# A minibinder against an Actinomycetes maleate isomerase

The binder covered a patch of helices and loops on maleate isomerase from Actinomycetes. The patch combined an arginine-rich helix, a histidine beside small nonpolar residues, and a stretch of mixed charge. The 82-residue minibinder faced it with three strands and its second helix. All structures and binding outcomes described here were computed, and none was measured.

Target sequence: MTTVGLLRPEGHPEDDYRRIETLLGGEIRVDPVAYAGPGADMELLAAGAERLRLAAADAVVWATAGASFAEGFEGARARARSLARAAGLPASSTAIGFAHAVASVGAARVALATSYPPELAGAVVRFLEDAGVEVVGEARAPRGMPLPELVRAADDPRAEAVLVPDTSVPVVADVPGVEEAAGKPVLTGTLVTVWEGLRLAEHHGAWADGLGALFVRRGPRDVWEPGM

Starting binder: MSEYVYEEEVVKRRKGVFFQVEIIIYARKKGESKRKVVVRLETIIPAKKLDSLSDEEFNKVIDEVVEENKEEAEEIVKELEK

Predicted structure:
């Protein structure tokens, strides 16, 4: 049993965590802890991380799409390290998770769909580009737009995956059908966040047909071996 | 005498558009074979920043990043052993 601890802002709607647990055969648990306020106050994050450690979490992910991108690439790295020290556990964030998820599905060029204001949408683009990922298509849409419509609006023939960091409703059930229609991986914030926690904890064999490309069976070694 | 043995793994790999340096610390209870990740620190470097470097320059950059991450991982392990 692997437990992924999530630190998410207070007041956010319920998400697809139980669906993810069920589709992974009950082999993993997602344990969300809410923190007050809109920001990235390390005192509040550290308190939540301590609760997760005491509840036997194996990793901690700062589970916020917008805020985790807004600090930039180096800021996200520094935040994850501060959180790891405070938690005594491996730690990451949704933004860092997206960099790894894009690499995991073999993509270099992506399309981005958000409902963010221009400044925050720009921060997401810059974060991805600083990780070496090229953003070739973009759409900003009103909150609550269904996932198929969001993906269709942002998609671009050059894009190898479509990223949807934040949705106002649970979308995990929609991902396989939307991927089939788009003909490429569709990476959503909740799936990426849980996946990142499993990566941190070194959980093996997390495969499911109903969770999209990120959780599809891969070869035993999808790792570049350096010819140095 | 600590109840745990700590084991270190250094990972240096290209993952498509970026190069990853990662320090992983495992904790294993003495007398047991099963281990658990307790520290995972990484530095991601966009591959394009490395592509123009000579082998010597590349190795120097990577060695510095490895040492930085090892130092921080070691500090975290000391905190866990308290």
């Amino acid at each position: 049993m692997t437990t992924v601890g999530l630190l998410r802002p207070e007041g956010h709607p319920e998400d697809d965590y139980r669906r993810i647990e069920t589709l992974l055969g009950g082999e993993i648990r997602v344990d969300p802890v809410a923190y007050a306020g809109p920001g990235a106050d390390m005192e509040l994050l550290a308190a939540g991380a301590e609760r997760l450690r005491l509840a036997a979490a194996d990793a901690v992910v700062w589970a916020t799409a917008g805020a985790s991108f807004a600090e930039g690439f180096e800021g996200a790295r520094a935040r994850a390290r501060s959180l790891a020290r405070a938690a005594g556990l491996p730690a990451s964030s949704t933004a860092i998770g997206f960099a790894h998820a894009v690499a995991s599905v073999g993509a270099a060029r992506v399309a981005l769909a958000t409902s963010y204001p221009p400044e925050l949408a720009g921060a997401v683009v810059r974060f991805l580009e600083d990780a070496g990922v090229e953003v070739v298509g973009e759409a900003r849409a009103p909150r609550g737009m269904p996932l198929p419509e969001l993906v269709r609006a942002a998609d671009d023939p050059r894009a190898e995956a479509v990223l949807v960091p934040d949705t106002s409703v649970p979308v995990v059930a929609d991902v396989p059908g939307v991927e089939e229609a788009a003909g490429k991986p569709v990476l959503t914030g909740t799936l990426v966040t849980v996946w990142e926690g499993l990566r941190l904890a070194e959980h093996h064999g997390a495969w499911a047909d109903g969770l999209g490309a990120l959780f599809v069976r891969r070869g035993p070694r999808d790792v570049w071996e350096p010819g140095m | 005498m600590s109840e745990y043995v700590y084991e270190e793994e250094v990972v240096k790999r290209r993952k498509g558009v970026f190069f990853q340096v990662e320090i992983i610390i495992y904790a294993r209870k003495k007398g047991e074979s099963k281990r658990k990740v307790v520290v995972r620190l990484e530095t991601i470097i966009p591959a394009k920043k490395l592509d123009s470097l000579s082998d010597e320059e590349f190795n120097k950059v990577i060695d510095e990043v490895v040492e930085e991450n090892k130092e921080e991982a070691e500090e975290i392990v000391k905190e866990l052993e308290k």

Each round edited the running best, which at first was the starting binder.

## The third strand and the helix beside it

Round 1 tried R40I, and the model output was greatly impaired binding. The binder's Arg40 had formed a salt bridge with target Glu202 and a hydrogen bond to the backbone of Leu200, despite lying near Arg199. Isoleucine packed against target Pro90 and Leu200 but could make neither polar bond, which probably cost more than the packing returned. Binder Lys15 also lost hold of target His100 and Ala103.

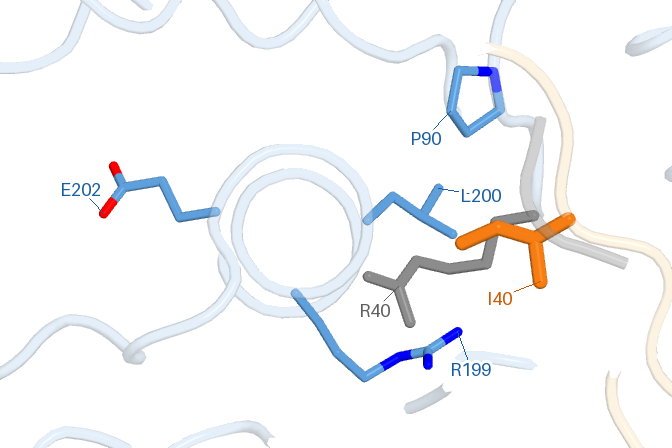
R40I beside target Pro90, Arg199, Leu200 and Glu202, with the old side chain gray, the new one orange and target residues blue. The close-ups each come from a single predicted structure, whose polar contacts are dashed; some don't hold up in repeat predictions, and the text doesn't count them.

Round 2 paired P46K+E75S, which was predicted to be strongly detrimental to binding. Binder Pro46 had grazed target Asp130, Ala131 and Gly132, while Glu75 on the second helix had formed a salt bridge with target Arg85. The variant could not be placed on the target with confidence, and either edit could have been responsible.

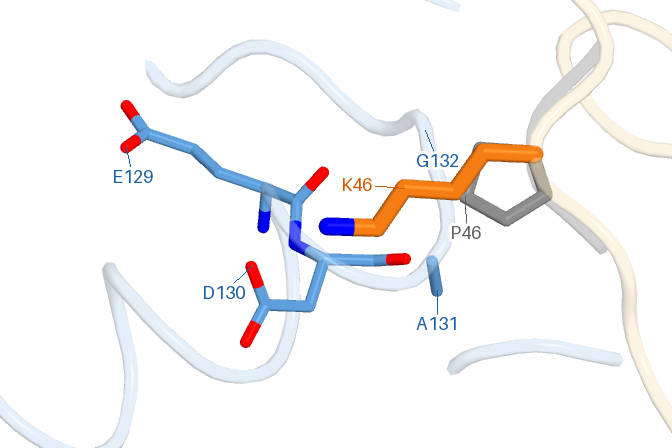
P46K, overlaid on the earlier pose, near target Asp130, Ala131 and Gly132.

In round 3, the computed verdict on E42S+E79W was sharply reduced binding, with no reliable placement. Binder Glu42 had hydrogen-bonded to target His100 and paired with Arg199, and binder Glu79 had paired with target Arg85. Removing both carboxylates plausibly left the binder a poorer match for this basic surface.

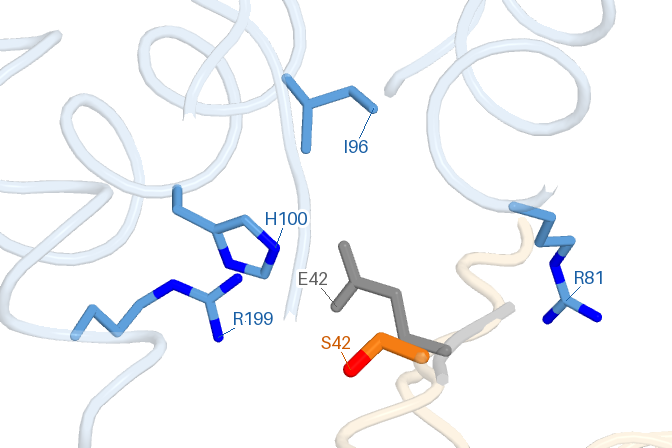
E42S, overlaid on the earlier pose, among target Arg81, His100 and Arg199.

## The first two strands and their neighbors

With V11G in place in round 4, the binder outperformed the running best in the predictions, and the edit was carried forward. Val11 on the first strand had made no steady contact with the target, and glycine only brushed target Trp224. Elsewhere, binder Pro46 settled against target Ala131, Glu42 came near the like-charged target Glu196, and Glu22 lost its salt bridge to target Arg199. These mixed changes did not explain the gain.

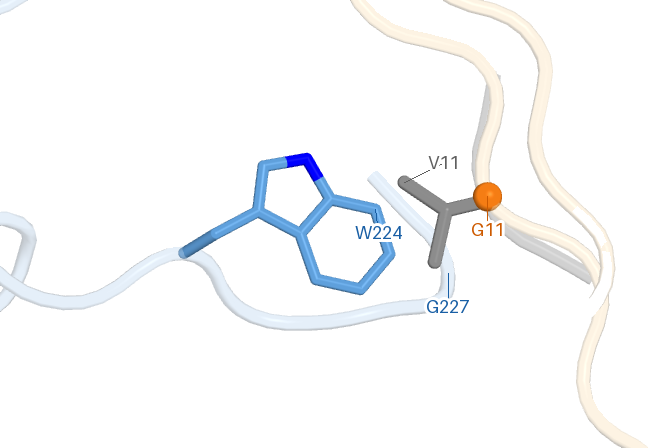
V11G near target Trp224 and Gly227.

Against the new running best, round 5's R13N+E42M likely lost on binding by a wide margin, and its pose was uncertain. Binder Arg13 had lain against target Trp224 and Met228, which the shorter asparagine might not reach. Methionine at 42 could not reproduce glutamate's bonds to target His100 and Arg199. The two effects could not be separated.

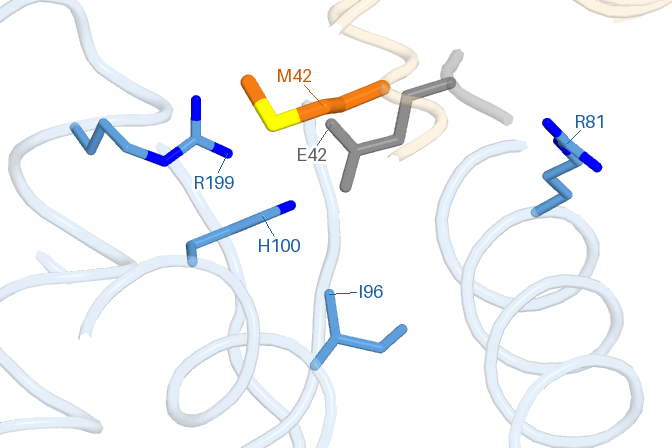
E42M among target Arg81, His100 and Arg199.

Model output for E22D in round 6 was essentially unaltered binding, so the edit was not kept. Glu22 on the second strand now only skimmed target Arg199, and the shorter aspartate rested on target Trp224. Binder Gln20 gained a hydrogen bond to target His100 as Glu42 lost its own, and binder Thr43 bonded to target Arg81. The exchanges may have balanced out.

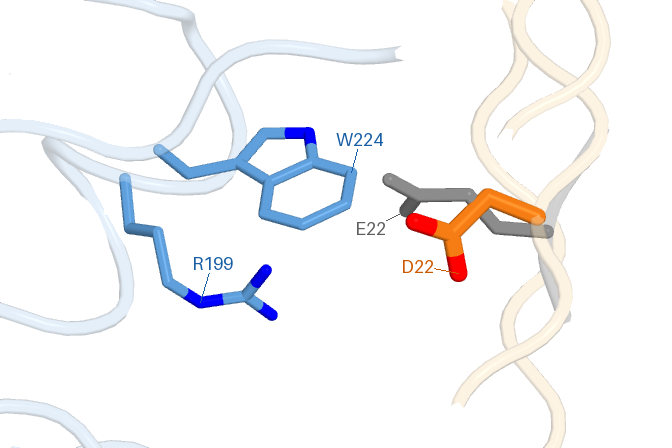
E22D near target Arg199 and Trp224.

## The sheet face and the second helix

For predicted binding, round 7's V38Q+I76Y was highly detrimental. Binder Val38 had sat lightly by target Gly88, Leu89 and Pro90, and Ile76 had packed against target Arg85. The variant docked differently, with Gln38 making a backbone hydrogen bond to target Trp224 and Tyr76 lying on target Val223. These contacts belonged to another arrangement and apparently did not make up for the original one.

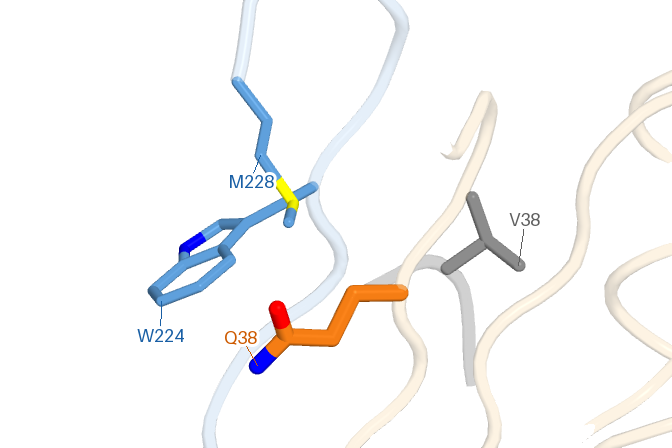
V38Q near target Trp224 and Met228, with the old binder overlaid on the new pose.

The modelled verdict on K15P+E42Y in round 8 was much reduced binding. Binder Pro15 packed on target Ala103 and removed a positive charge near Arg199. Tyr42 kept the backbone bonds to target Arg77 and Arg81, hydrogen-bonded to Ala91 and Ser92, and packed on Ile96 and His100, but it gave up the Arg199 salt bridge. The pose shifted, and binder Phe18, Val37 and Glu79 lost contacts. The bulky ring may have displaced the sheet, or proline may have disturbed the first strand.

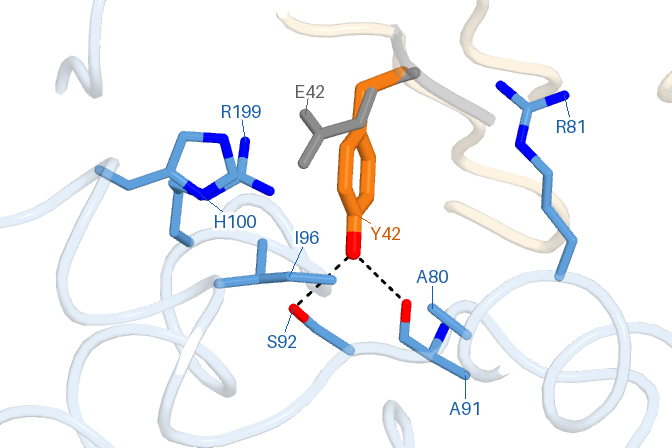
E42Y among target Ala91, Ser92, Ile96, His100 and Arg199.

With L41I+E75N in round 9, the binder was predicted to fall far below the running best. Binder Leu41 had packed on target Arg81, which the differently branched isoleucine hardly reached. Neutral Asn75 could not keep the salt bridge to target Arg85, and binder Glu79 lost its bridge as well. A looser grip on both arginines was a plausible cause.

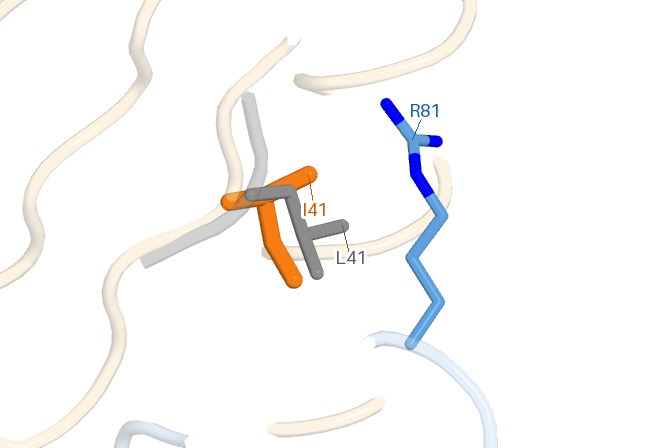
L41I beside target Arg81.

## The edges of the interface

Round 10's K12I likely lost heavily on binding against the running best, and no dependable pose emerged. Binder Lys12 had made no steady contact with the target, so the interface offered no explanation.

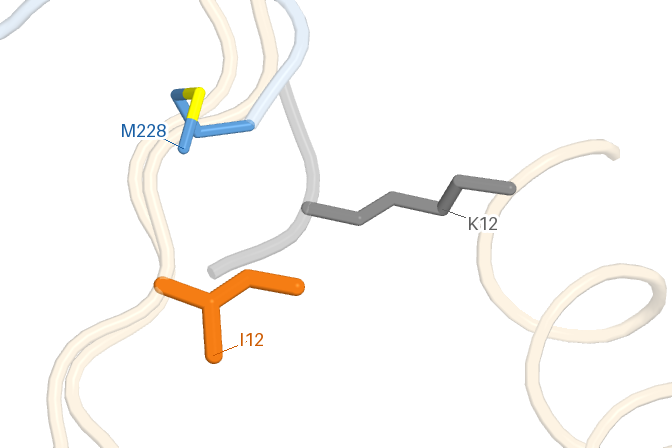
K12I, overlaid on the earlier pose, near target Met228.

In round 11, model output for K15R showed about the same binding, and the lysine stayed. Binder Lys15 had been close to the like-charged target Arg199, whereas arginine kept the charge and lay against target Ala103. Either long basic side chain seemed acceptable here.

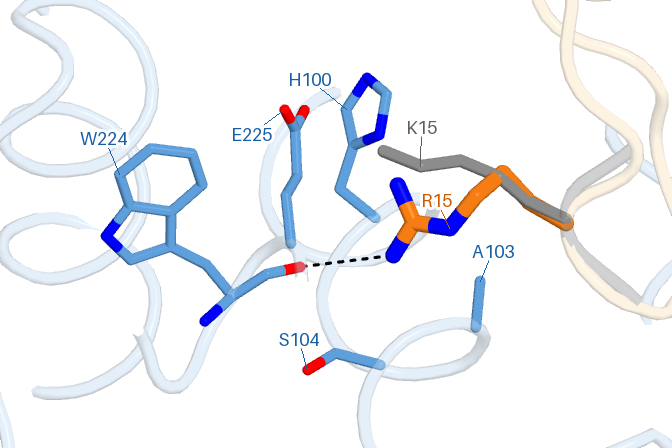
K15R near target His100, Ala103 and Trp224.

Round 12's P46W was expected to be severely detrimental to binding and gave no trustworthy pose. Binder Pro46 had been packing against target Ala131. Considering the earlier variant with lysine here, the site may have had little room for a large side chain, or the binder may have needed proline's rigid backbone.

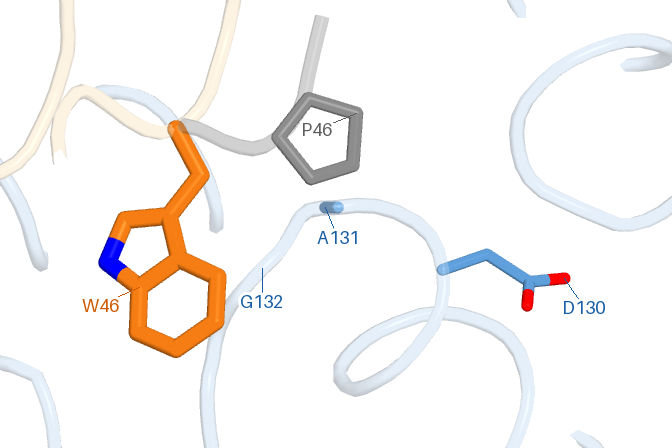
P46W beside target Asp130, Ala131 and Gly132.

## The charged contacts and the middle of the sheet

The predicted verdict on E72Y in round 13 was a steep drop in binding, with the placement left unresolved. Binder Glu72 had packed on target Arg81 and formed salt bridges with both Arg81 and Arg85. Tyrosine can stack on arginine but has no negative charge to offer, so this single edit suggested that the carboxylate mattered.

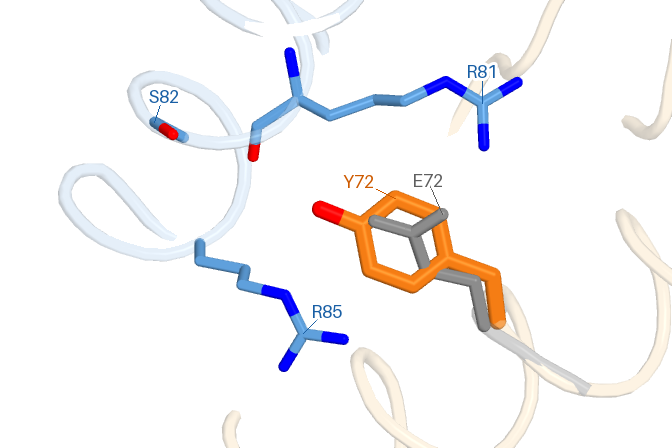
E72Y, overlaid on the earlier pose, near target Arg81 and Arg85.

With Q20R+E22K in round 14, the modelled binder greatly underperformed the running best and could not be docked convincingly. Binder Gln20 had lightly touched target His100, Arg199 and Trp224, and Glu22 had also been near Arg199. Both edits brought positive charge toward that arginine, making repulsion a reasonable guess.

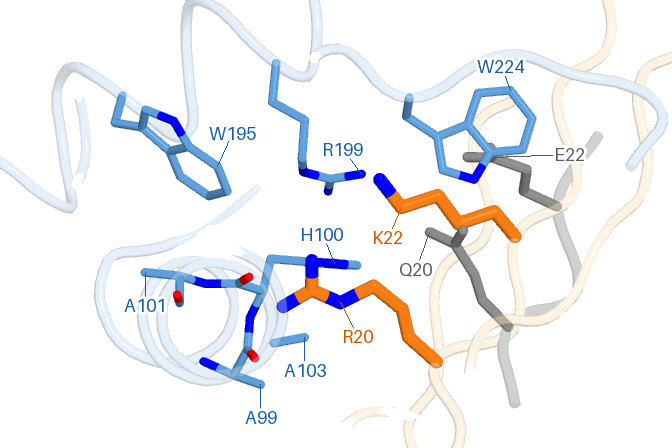
Q20R+E22K, overlaid on the earlier pose, near target His100, Arg199 and Trp224.

Round 15's V39I likely lost to the running best on binding, and by a large amount. Binder Val39 had just reached target Pro90, and isoleucine added only a glancing contact with Leu89. Binder Glu42 stopped packing on target His100, and Leu80 left target Gly88. The extra methyl group may have disturbed the fit, although these small changes hardly accounted for the size of the loss.

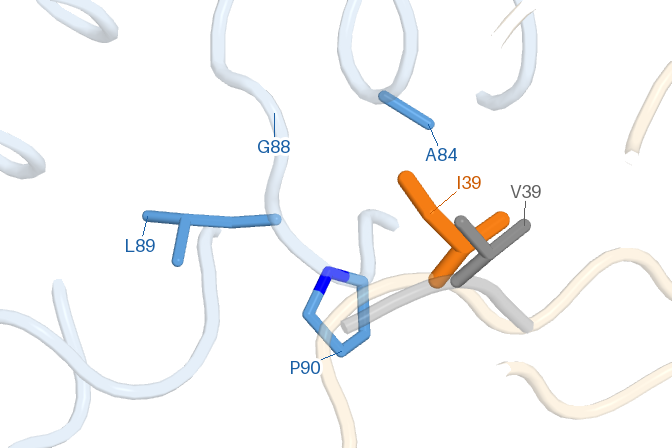
V39I beside target Gly88, Leu89 and Pro90.

In round 16, R13K+Y26R was computed to be beneficial for binding, and both edits entered the running best. Binder Tyr26 had packed on target Glu202 and hydrogen-bonded to it, while Arg26 formed a salt bridge with it. Binder Lys13 gave up arginine's packing on target Trp224 and Met228. Binder Gln20 and Thr43 also gained hydrogen bonds to target His100 and Arg81, respectively. The new charge pair was an attractive explanation, but neither edit was tested alone.

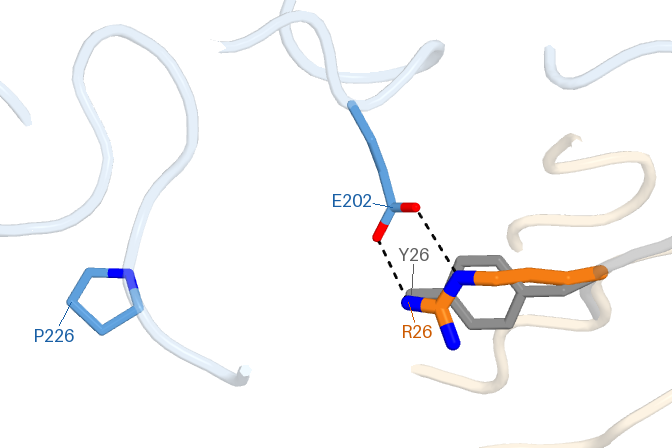
Y26R beside target Glu202 and Pro226.

The computed verdict on V39A in round 17 was greatly reduced binding. Alanine lost the binder's light touch on target Pro90, and the pose shifted, taking binder Phe18 off target Ala99 and breaking Gln20's bond to target His100. Since a larger side chain had also fared badly, valine may have been the size needed to seat the strand.

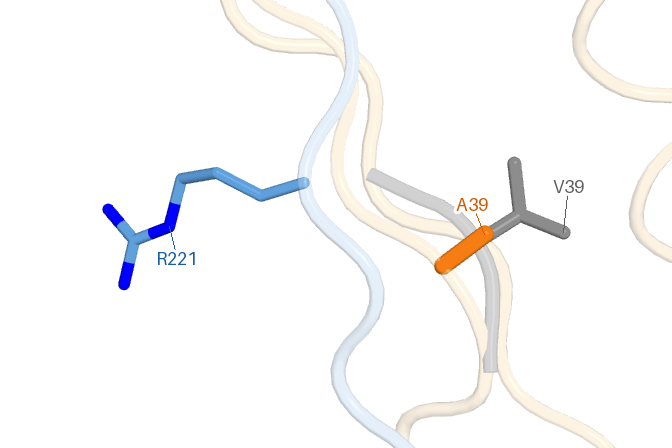
V39A near target Arg221, with the old binder overlaid on the new pose.

With R26G+E79M in round 18, the binder trailed the running best by far in predicted binding, and its position on the target was unclear. Glycine removed binder Arg26's salt bridge to target Glu202 and may have loosened the second strand. Binder Glu79 was by then only grazing target Arg85, which made the loss at 26 the more obvious suspect, though unproven.

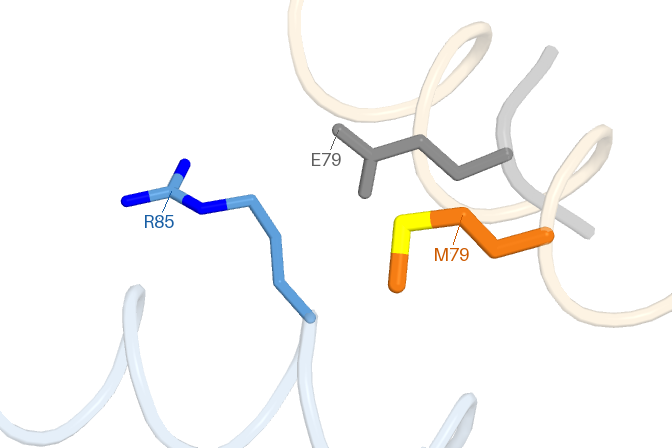
E79M, overlaid on the earlier pose, near target Arg85.

## The resulting complex

The best design overall carried V11G+R13K+Y26R. It was predicted to bind far better than the starting binder, with a confidently modelled interface.

Final binder: MSEYVYEEEVGKKRKGVFFQVEIIIRARKKGESKRKVVVRLETIIPAKKLDSLSDEEFNKVIDEVVEENKEEAEEIVKELEK

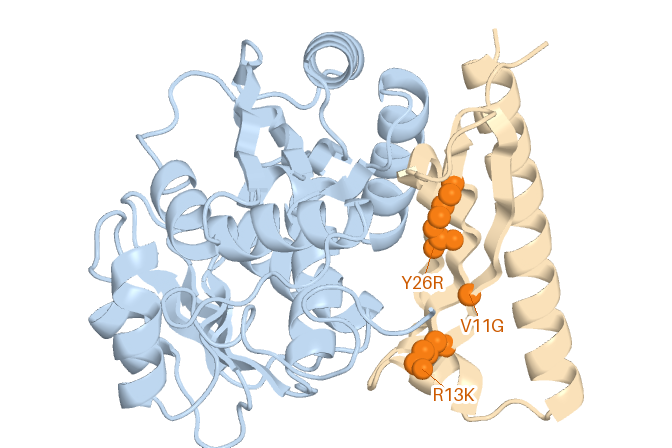
The final complex, with the target pale blue, the binder pale orange and side chains that differ from the start shown as orange spheres.

## What this target wants from a binder

The predictions favored matching each charged region of the target. Target Arg81 and Arg85 suited an acidic helix face, most clearly the binder's Glu72, with Leu41 and Ile76 packing alongside. Target Glu202 suited arginines at binder positions 40 and 26, the evidence being more direct for 40. Between these regions, binder Glu42 engaged target His100 and Arg199. Every variant that replaced it was predicted to bind far worse, although each also carried a second edit.

The favored model also retained nonpolar contacts from binder Val17, Phe18, Val37, Ile44 and Leu80, which were never edited, and hydrogen bonds from Gln20 and Thr43. The predictions preferred glycine to valine at binder position 11, along with valine at 39, proline at 46 and lysine at 12. They tolerated arginine at 15 and aspartate at 22.

The predictions argued against trading salt bridges for hydrophobic or aromatic bulk, adding positive charge at binder positions 20 and 22 together near target Arg199, and assuming that a residue with little target contact was free to change.